# Minibinder edits against a DUF559 domain-containing protein

The target is a DUF559 domain-containing protein from Pseudomonadota.

Target sequence: MFTPFHPDMKLKAKSLRKNMTEPEKKLWFGYLRYAKAKFLRQKPIESYIVDFYCSSKKLVIELDGDSHFLTQEAINKDLKRDKILQEKYEIKVLRFLNSEVVSNFDGVCEEIERWIK

Starting binder: QEEKKEKKKIKKVAYFLLKLLRKYGDSEELESLRDEVKEILKEGASVKDLKKLYFKIYRAIQRAIYLKQ

The predicted pose of the binder on its target:
């Protein structure tokens, strides 16, 4: 039997919240915590744990660090996952690279503002 | 050998990105992104540069779907 709130997912989410990456910390403490809309960190949704989630806007924000996904297959996997989230929950997904958070923080924040205003 | 394989993978992904972009219209932003992908096909790019462009494309497509319609 498969359930969306399996205890392993809750434990993983709790651990991830205590061990955020540096770009995640920068985005959370530098912007998202003060944003006009409320975000949660490391939210379990189905079999996924998303980096940041805003319930009022049904918006997921994902930071992607080391993904050497140069293949069509990897891109299709991302698109398929996001389509499932949209169809089941009307959730929109916004993705940034960790390096964009580090090197273009203001640009990342401006983009997020477009989605939460 | 490995460099040749990497260039082939980059090219394969670049063609896929062009196909993906064509689905969402002809805005100035989308045209500019298509031109960036075409430049990669012509001049080459690093894996890192291609991945950065993919994320720019992904966000542009999301805006086209959810914020402009």
């Amino acid at each position: 039997m498969f359930t969306p709130f399996h205890p392993d997912m809750k434990l993983k989410a709790k651990s991830l919240r205590k061990n955020m990456t540096e770009p995640e910390k920068k985005l959370w403490f530098g912007y998202l915590r003060y944003a006009k809309a409320k975000f949660l960190r490391q939210k379990p949704i189905e079999s996924y744990i998303v980096d940041f989630y805003c319930s009022s806007k049904k918006l997921v924000i994902e930071l992607d660090g080391d993904s050497h996904f140069l293949t069509q297959e990897a891109i299709n996997k991302d698109l398929k996952r996001d389509k499932i989230l949209q169809e089941k929950y009307e959730i929109k997904v916004l993705r940034f690279l960790n390096s964009e958070v580090v090197s273009n923080f203001d640009g990342v924040c401006e983009e997020i503002e477009r989605w939460i205003k | 050998q490995e460099e040749k394989k990497e260039k082939k993978k980059i090219k394969k992904v670049a063609y896929f990105l062009l196909k993906l972009l064509r689905k969402y219209g002809d805005s100035e932003e989308l045209e500019s992104l298509r031109d960036e992908v075409k430049e990669i096909l012509k001049e080459g790019a690093s894996v890192k540069d291609l991945k950065k462009l993919y994320f720019k494309i992904y966000r542009a497509i999301q805006r086209a779907i959810y914020l402009k319609q």

All structures and binding effects here come from computation, not experiment.

## Helix 1 and the middle of helix 3

The first mutant combines K9E, F16Y and L17Y, and the predicted verdict is a loss. In binder helix 1, Glu9 gains a contact with target Thr71, Tyr16 meets target Gln72 and Ile75 as phenylalanine does, and Tyr17 remains peripheral. These contacts do not explain the decline, and the starting design stays the parent.

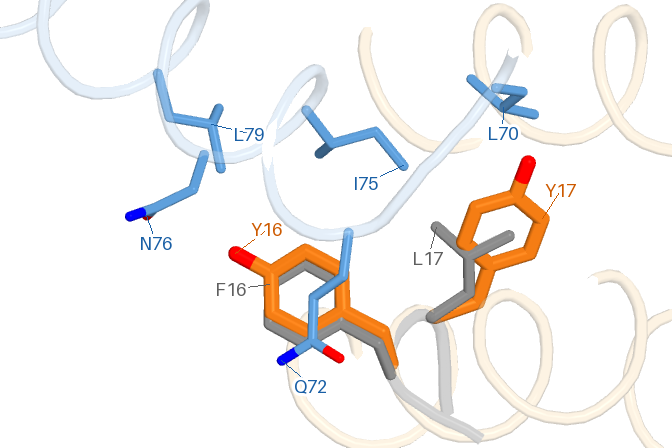
F16Y and L17Y near target Leu70, Gln72 and Ile75, with old side chains in gray, new ones in orange and target residues in blue. In every panel, a dashed line is a polar contact in that particular model; some don't hold up in repeat predictions, and the text doesn't count them.

When F55R and Y58Q are applied in helix 3, predicted binding strengthens. Binder Phe55 lies against target Asp64, Arg95, Phe96 and Leu97. Arginine keeps the Arg95 and Leu97 contacts and forms salt bridges to target Asp64 and Asp78, which may offset the nearby positive charge of Arg95. Binder Gln58 trades tyrosine's hydrogen bond to target Asp82 for bonds to the backbone of target Val93 and Arg95. Either edit could be responsible, and this mutant becomes the parent.

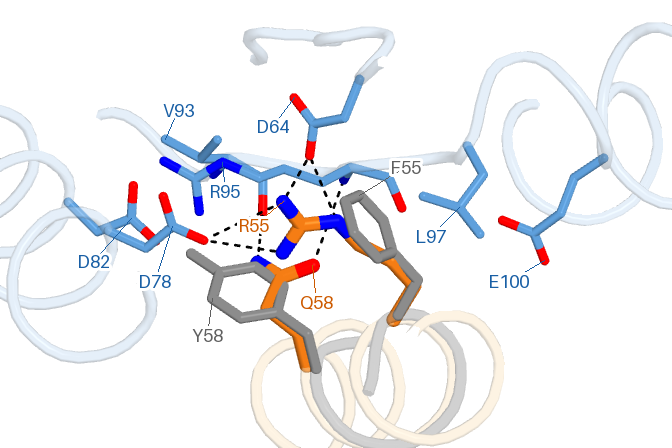
F55R and Y58Q beside target Asp64, Asp78, Asp82, Val93 and Arg95.

The interface after V13I and K52R is predicted to be less stable. Binder Ile13 touches the same target residues as valine, Leu70 and Thr71. Binder Arg52 leaves target Leu97 for a hydrogen bond to target Ser99, perhaps a poor exchange for nonpolar contact. Neither edit is kept.

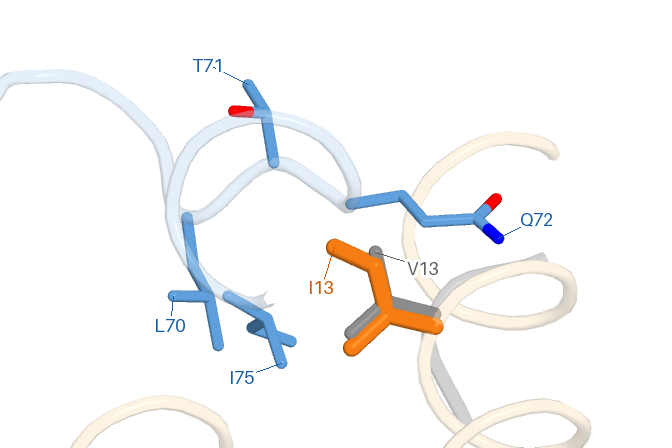
V13I beside target Leu70 and Thr71.

## Along helix 3 and the loop beyond it

With Y54M, Y66H and L67V, the binder is expected to hold the target far more loosely than the parent does. Binder Met54 still meets target Leu70 and Ile75 but lacks the hydroxyl that bonds to target Asp78. Binder His66 loses the hydrogen bond to target Gln86, and the shorter Val67 falls away from target Trp115. Any of these losses could contribute, and the parent stands.

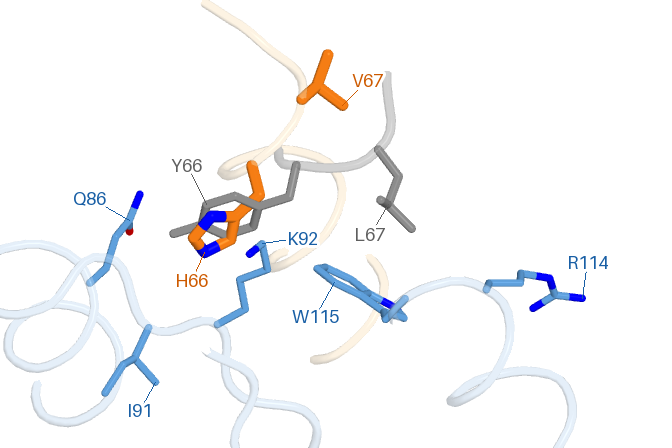
Y66H and L67V near target Gln86, Lys92 and Trp115.

The mutant with K48A and R55H brings no predicted gain or loss. Binder Lys48 only grazes target Ser99, so alanine gives up little. Binder His55 replaces the salt bridges with a hydrogen bond to target Asp64 and rests against target Arg95, Phe96 and Leu97. A full positive charge thus seems dispensable here. The parent is retained.

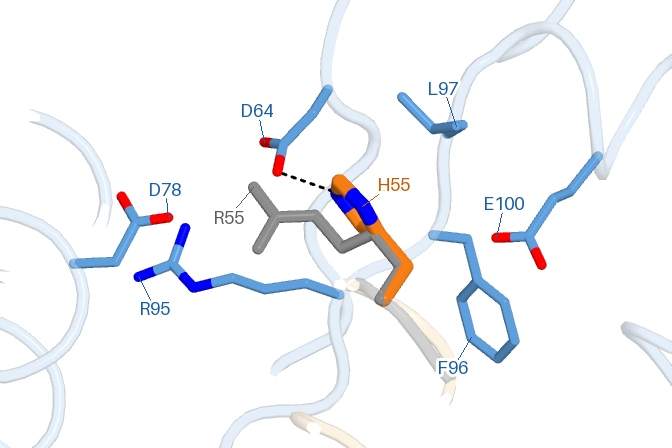
R55H among target Asp64, Asp78, Arg95, Phe96 and Leu97.

For Q58V with R63D, the computed verdict is a large loss. The mutant cannot be placed reliably on the target, so its contacts are unknown. Valine cannot make binder Gln58's side-chain hydrogen bonds to the target backbone, and aspartate would put a negative charge where binder Arg63 pairs with target Glu111. Both edits are dropped.

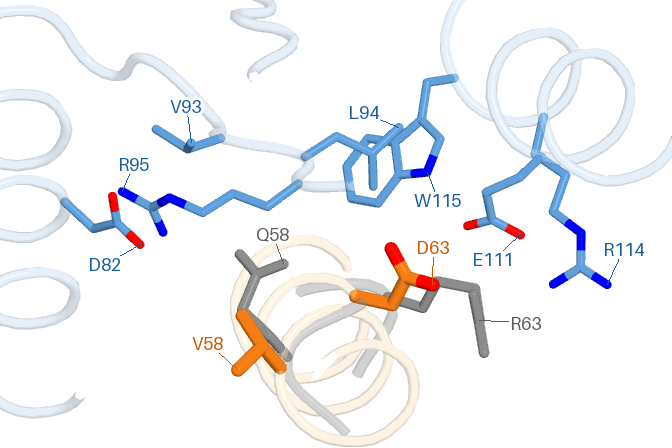
Q58V and R63D, laid onto the parent's pose, near target Val93, Arg95, Glu111 and Arg114.

When E6Y, K9E and R55Q are applied, modelled binding weakens sharply. Binder residues 6 and 9 leave target Phe69 for Leu70, which Glu9 only brushes. Binder Gln55 loses the salt bridges to target Asp64 and Asp78 and lies against target Leu97 and Glu100. The binder settles in a different position, suggesting a lost anchor, and the parent stays.

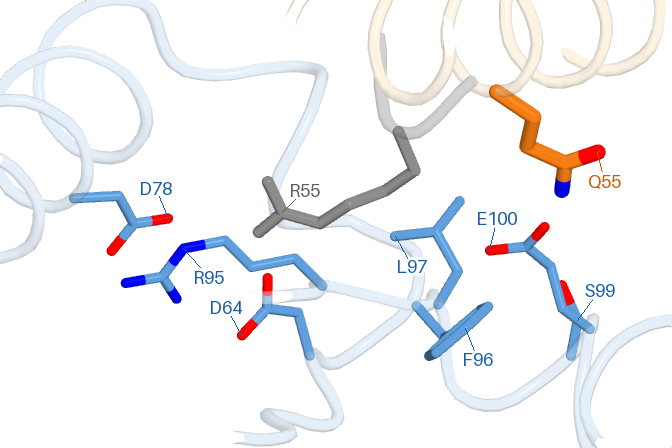
R55Q with target Asp64, Asp78, Leu97 and Glu100.

The interface after K51T and R59W is predicted to be much less stable. Binder Thr51 still touches target Leu97 but loses lysine's bond to the backbone of target Gly65. Binder Trp59 lies on target Leu94 and Phe96 and keeps a bond to the target Arg95 backbone, yet cannot form arginine's salt bridge with target Glu100. Binder Gln58 also loses its backbone bonds. Aromatic bulk apparently does not repay these polar losses, and the mutant is discarded.

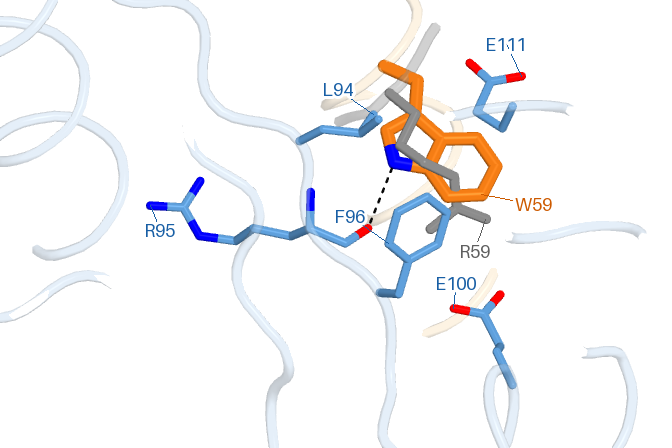
R59W beside target Leu94, Arg95, Phe96 and Glu100.

With R55K and Q62R, the binder is expected to bind far more loosely. Binder Arg62 adds to glutamine's contact with target Trp115 a contact with target Leu94 and a salt bridge to target Glu111. Binder Lys55, although still positive, abandons target Asp64 and Asp78 for Leu97 and Glu100, and the binder moves on the target. Charge alone seems insufficient at position 55, though Arg62 may share the blame. The parent is unchanged.

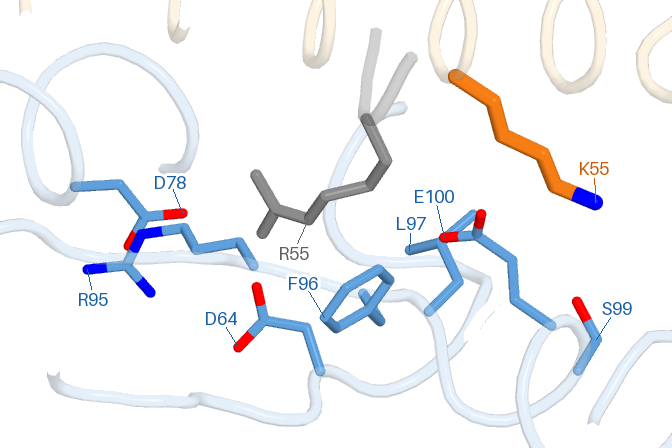
R55K with target Asp64, Asp78, Leu97 and Glu100.

## The helix 1 face and the ends of helix 3

The mutant with V13P and L20F is predicted to bind much worse and is dropped. Binder Pro13 keeps target Leu70 but loses Thr71, while Phe20 meets target Leu79 as leucine does. Proline lacks the amide hydrogen that a helix uses and may distort helix 1. Binder Lys51 and Gln58 also lose their bonds to the target backbone.

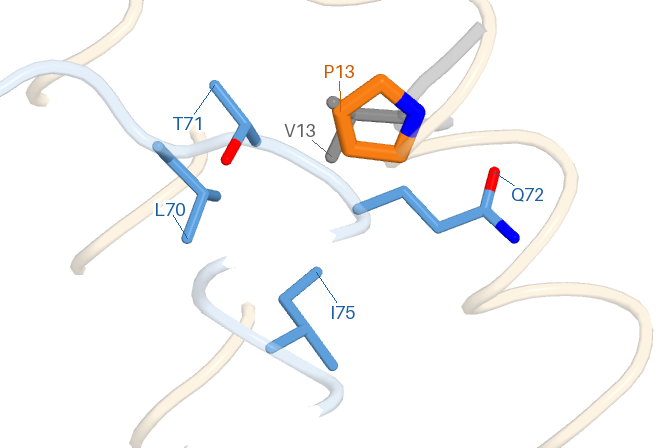
V13P beside target Leu70 and Thr71.

For V47P, K48H and Q62L, the computed verdict is a gain. Binder Pro47 keeps valine's contact with target Phe69, and lies early in helix 3, where proline is more easily tolerated. Where Lys48 only skims target Ser99, His48 hydrogen-bonds to both Ser99 and target Asp66. Binder Leu62 adds target Leu94 to the existing Trp115 contact, a plausible match of nonpolar surfaces. Binder Gln58 switches from the target backbone to target Asp78, so its earlier bonds appear replaceable. No edit can be credited alone, and all three pass into the new parent.

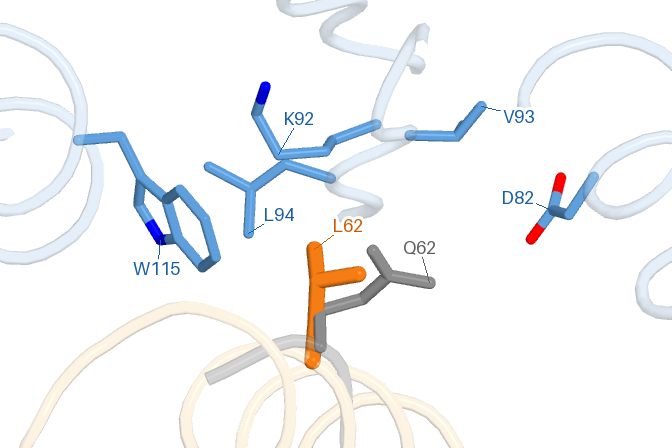
Q62L beside target Leu94 and Trp115.

When E6D and R63N are applied, predicted binding weakens. The shorter binder Asp6 hardly reaches target Phe69. Binder Asn63 hydrogen-bonds to target Arg114 and removes the like-charge pairing there, but gives up the salt bridge to target Glu111 and the contact with Trp115. Binder His48 also loses its hydrogen bonds. The losses seem to outweigh the relief, and the parent stays.

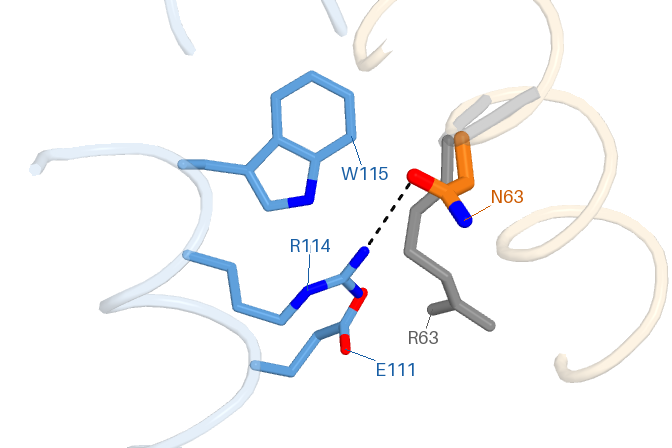
R63N near target Glu111, Arg114 and Trp115.

The interface after F16I, R55N and Y66W is modelled as less stable. Binder Ile16 preserves the contacts with target Gln72 and Ile75. Binder Asn55 touches only target Arg95, losing both aspartates and Leu97, perhaps for lack of reach. Binder Trp66 lies against target Gln86, Lys92 and Trp115 without tyrosine's hydrogen bond to Gln86. None of the edits is kept.

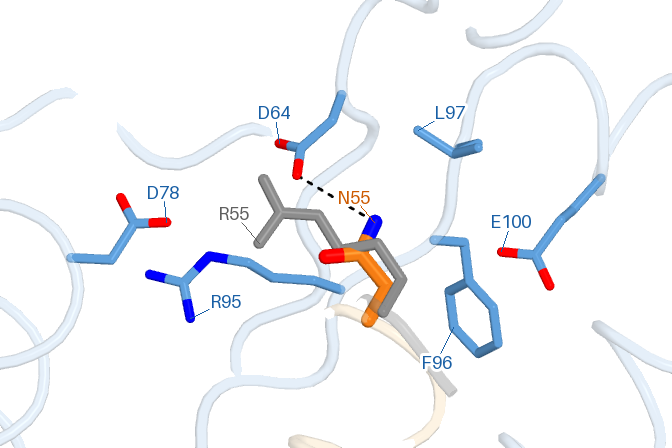
R55N among target Asp64, Asp78, Arg95 and Leu97.

## Early helix 1 and the center of the interface

With E6A, K12Y and R59F, the binder is expected to bind far more loosely. Binder Ala6 nearly loses target Phe69, while Tyr12 turns a glancing contact with target Gln72 into a hydrogen bond. Binder Phe59 covers much the same surface as arginine but forms neither the salt bridge to target Glu100 nor the bond to the target Arg95 backbone. This echoes the tryptophan mutant and suggests that position 59 needs its charge. The parent stands.

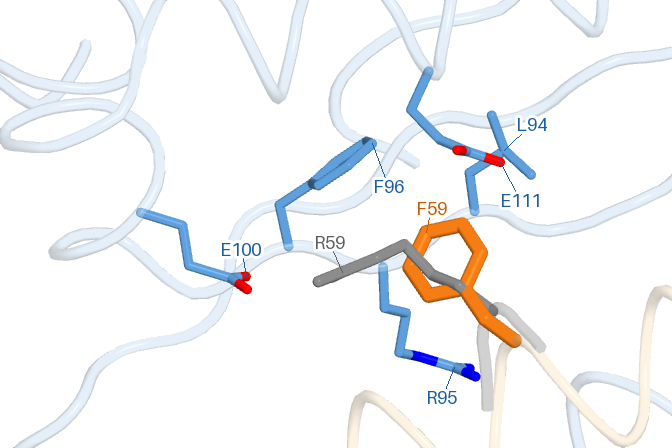
R59F beside target Leu94, Arg95, Phe96, Glu100 and Glu111.

The mutant with E2K and K9Q shows neither gain nor loss in predicted binding. Binder position 2 makes no lasting target contact with either side chain. Binder Gln9 leaves target Phe69 and only brushes target Leu70, Thr71 and Gln72, so lysine's contact seems to contribute little. The parent is retained.

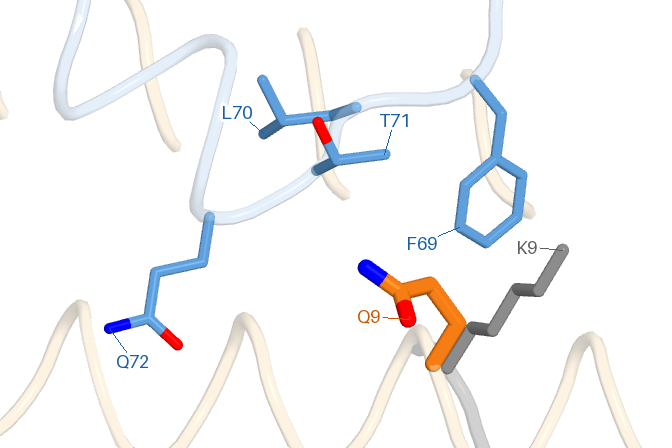
K9Q near target Phe69, Leu70, Thr71 and Gln72.

For V13H, F16I and Y54V, the computed verdict is a large loss. Binder His13 loses target Thr71, and Ile16 loses target Ile75 and only grazes Gln72. Binder Val54 gives up Ile75 and the hydrogen bond to target Asp78, keeping just a faint contact with target Leu70. Together the edits uncover this largely nonpolar patch, a likely cause of the decline, and they are dropped.

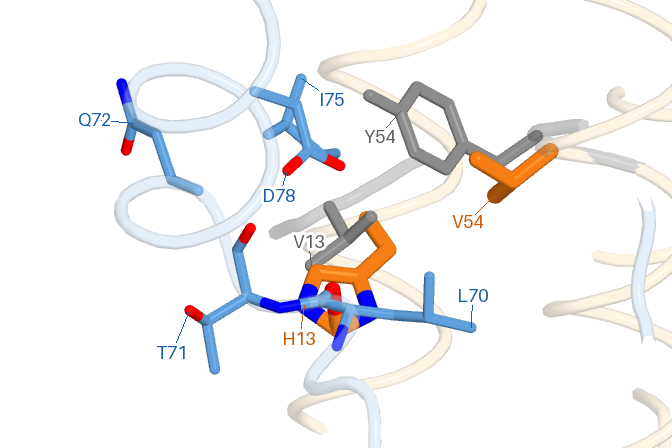
V13H and Y54V near target Leu70, Thr71, Ile75 and Asp78.

When E6L and R55M are applied, predicted binding stays about the same. Binder Leu6 rests on target Phe69 as glutamate does. Binder Met55 forms no salt bridges but lies against target Asp64, Arg95 and Leu97. Like histidine, it keeps contact with Asp64, which glutamine, lysine and asparagine all lose, so fit may matter more here than charge. The parent stays.

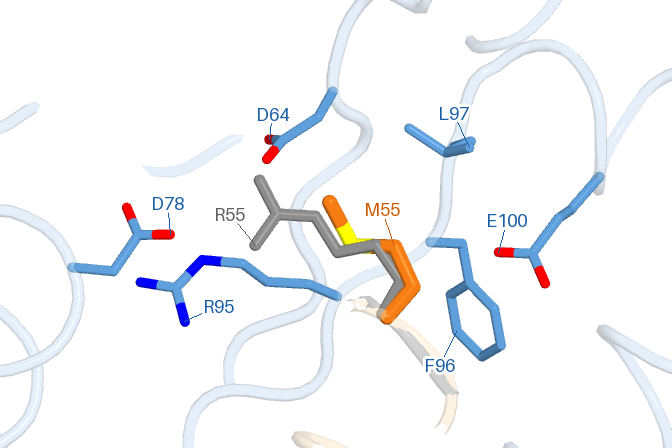
R55M among target Asp64, Asp78, Arg95 and Leu97.

The interface after I10Y and R59Y is predicted to be much less stable. No dependable arrangement of the complex emerges, so new contacts cannot be assigned. Tyrosine may crowd the spot where binder Ile10 meets target Phe69, and it cannot replace binder Arg59's salt bridge with target Glu100. Both edits are discarded.

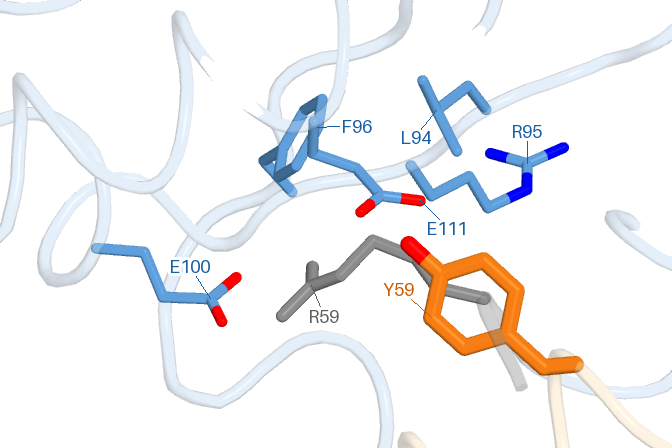
R59Y near target Leu94, Arg95, Phe96 and Glu100.

## The resulting interface

The best design carries V47P, K48H, F55R, Y58Q and Q62L. It is predicted to bind better than the starting design, with a confidently modelled interface.

Final binder: QEEKKEKKKIKKVAYFLLKLLRKYGDSEELESLRDEVKEILKEGASPHDLKKLYRKIQRAILRAIYLKQ

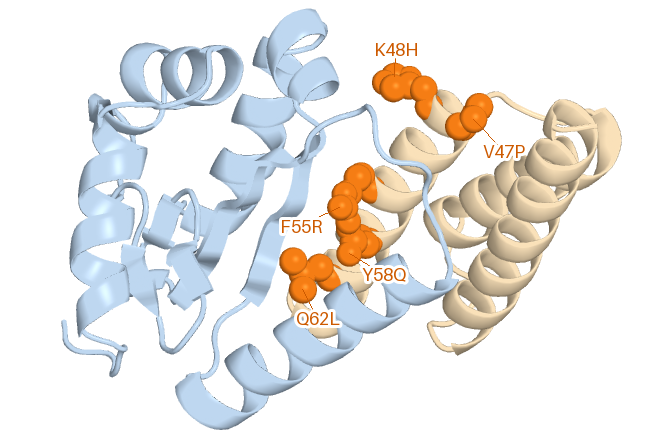
The whole final complex, with the target in pale blue, the binder in pale orange and side chains that differ from the start as orange spheres.

Every mutant combines edits, so preferences at single positions are inferences. The predictions favor an interface carried by binder helix 3, with Arg59 and Arg63 paired to target Glu100 and Glu111, and Tyr54 and Tyr66 hydrogen-bonded to target Asp78 and Gln86. Position 55 suits a side chain that stays against target Asp64, Arg95 and Leu97: arginine, with histidine or methionine apparently comparable. The improved designs also bring hydrogen-bonding His48 and Gln58, and nonpolar Leu62 against target Leu94 and Trp115. In helix 1, the predictions favor keeping nonpolar Ile10, Val13 and Phe16 along the target stretch from Phe69 to Ile75.

They disfavor aromatic residues at binder position 59, aspartate or asparagine at 63, replacing either tyrosine, proline within helix 1, and lysine, glutamine or asparagine at 55.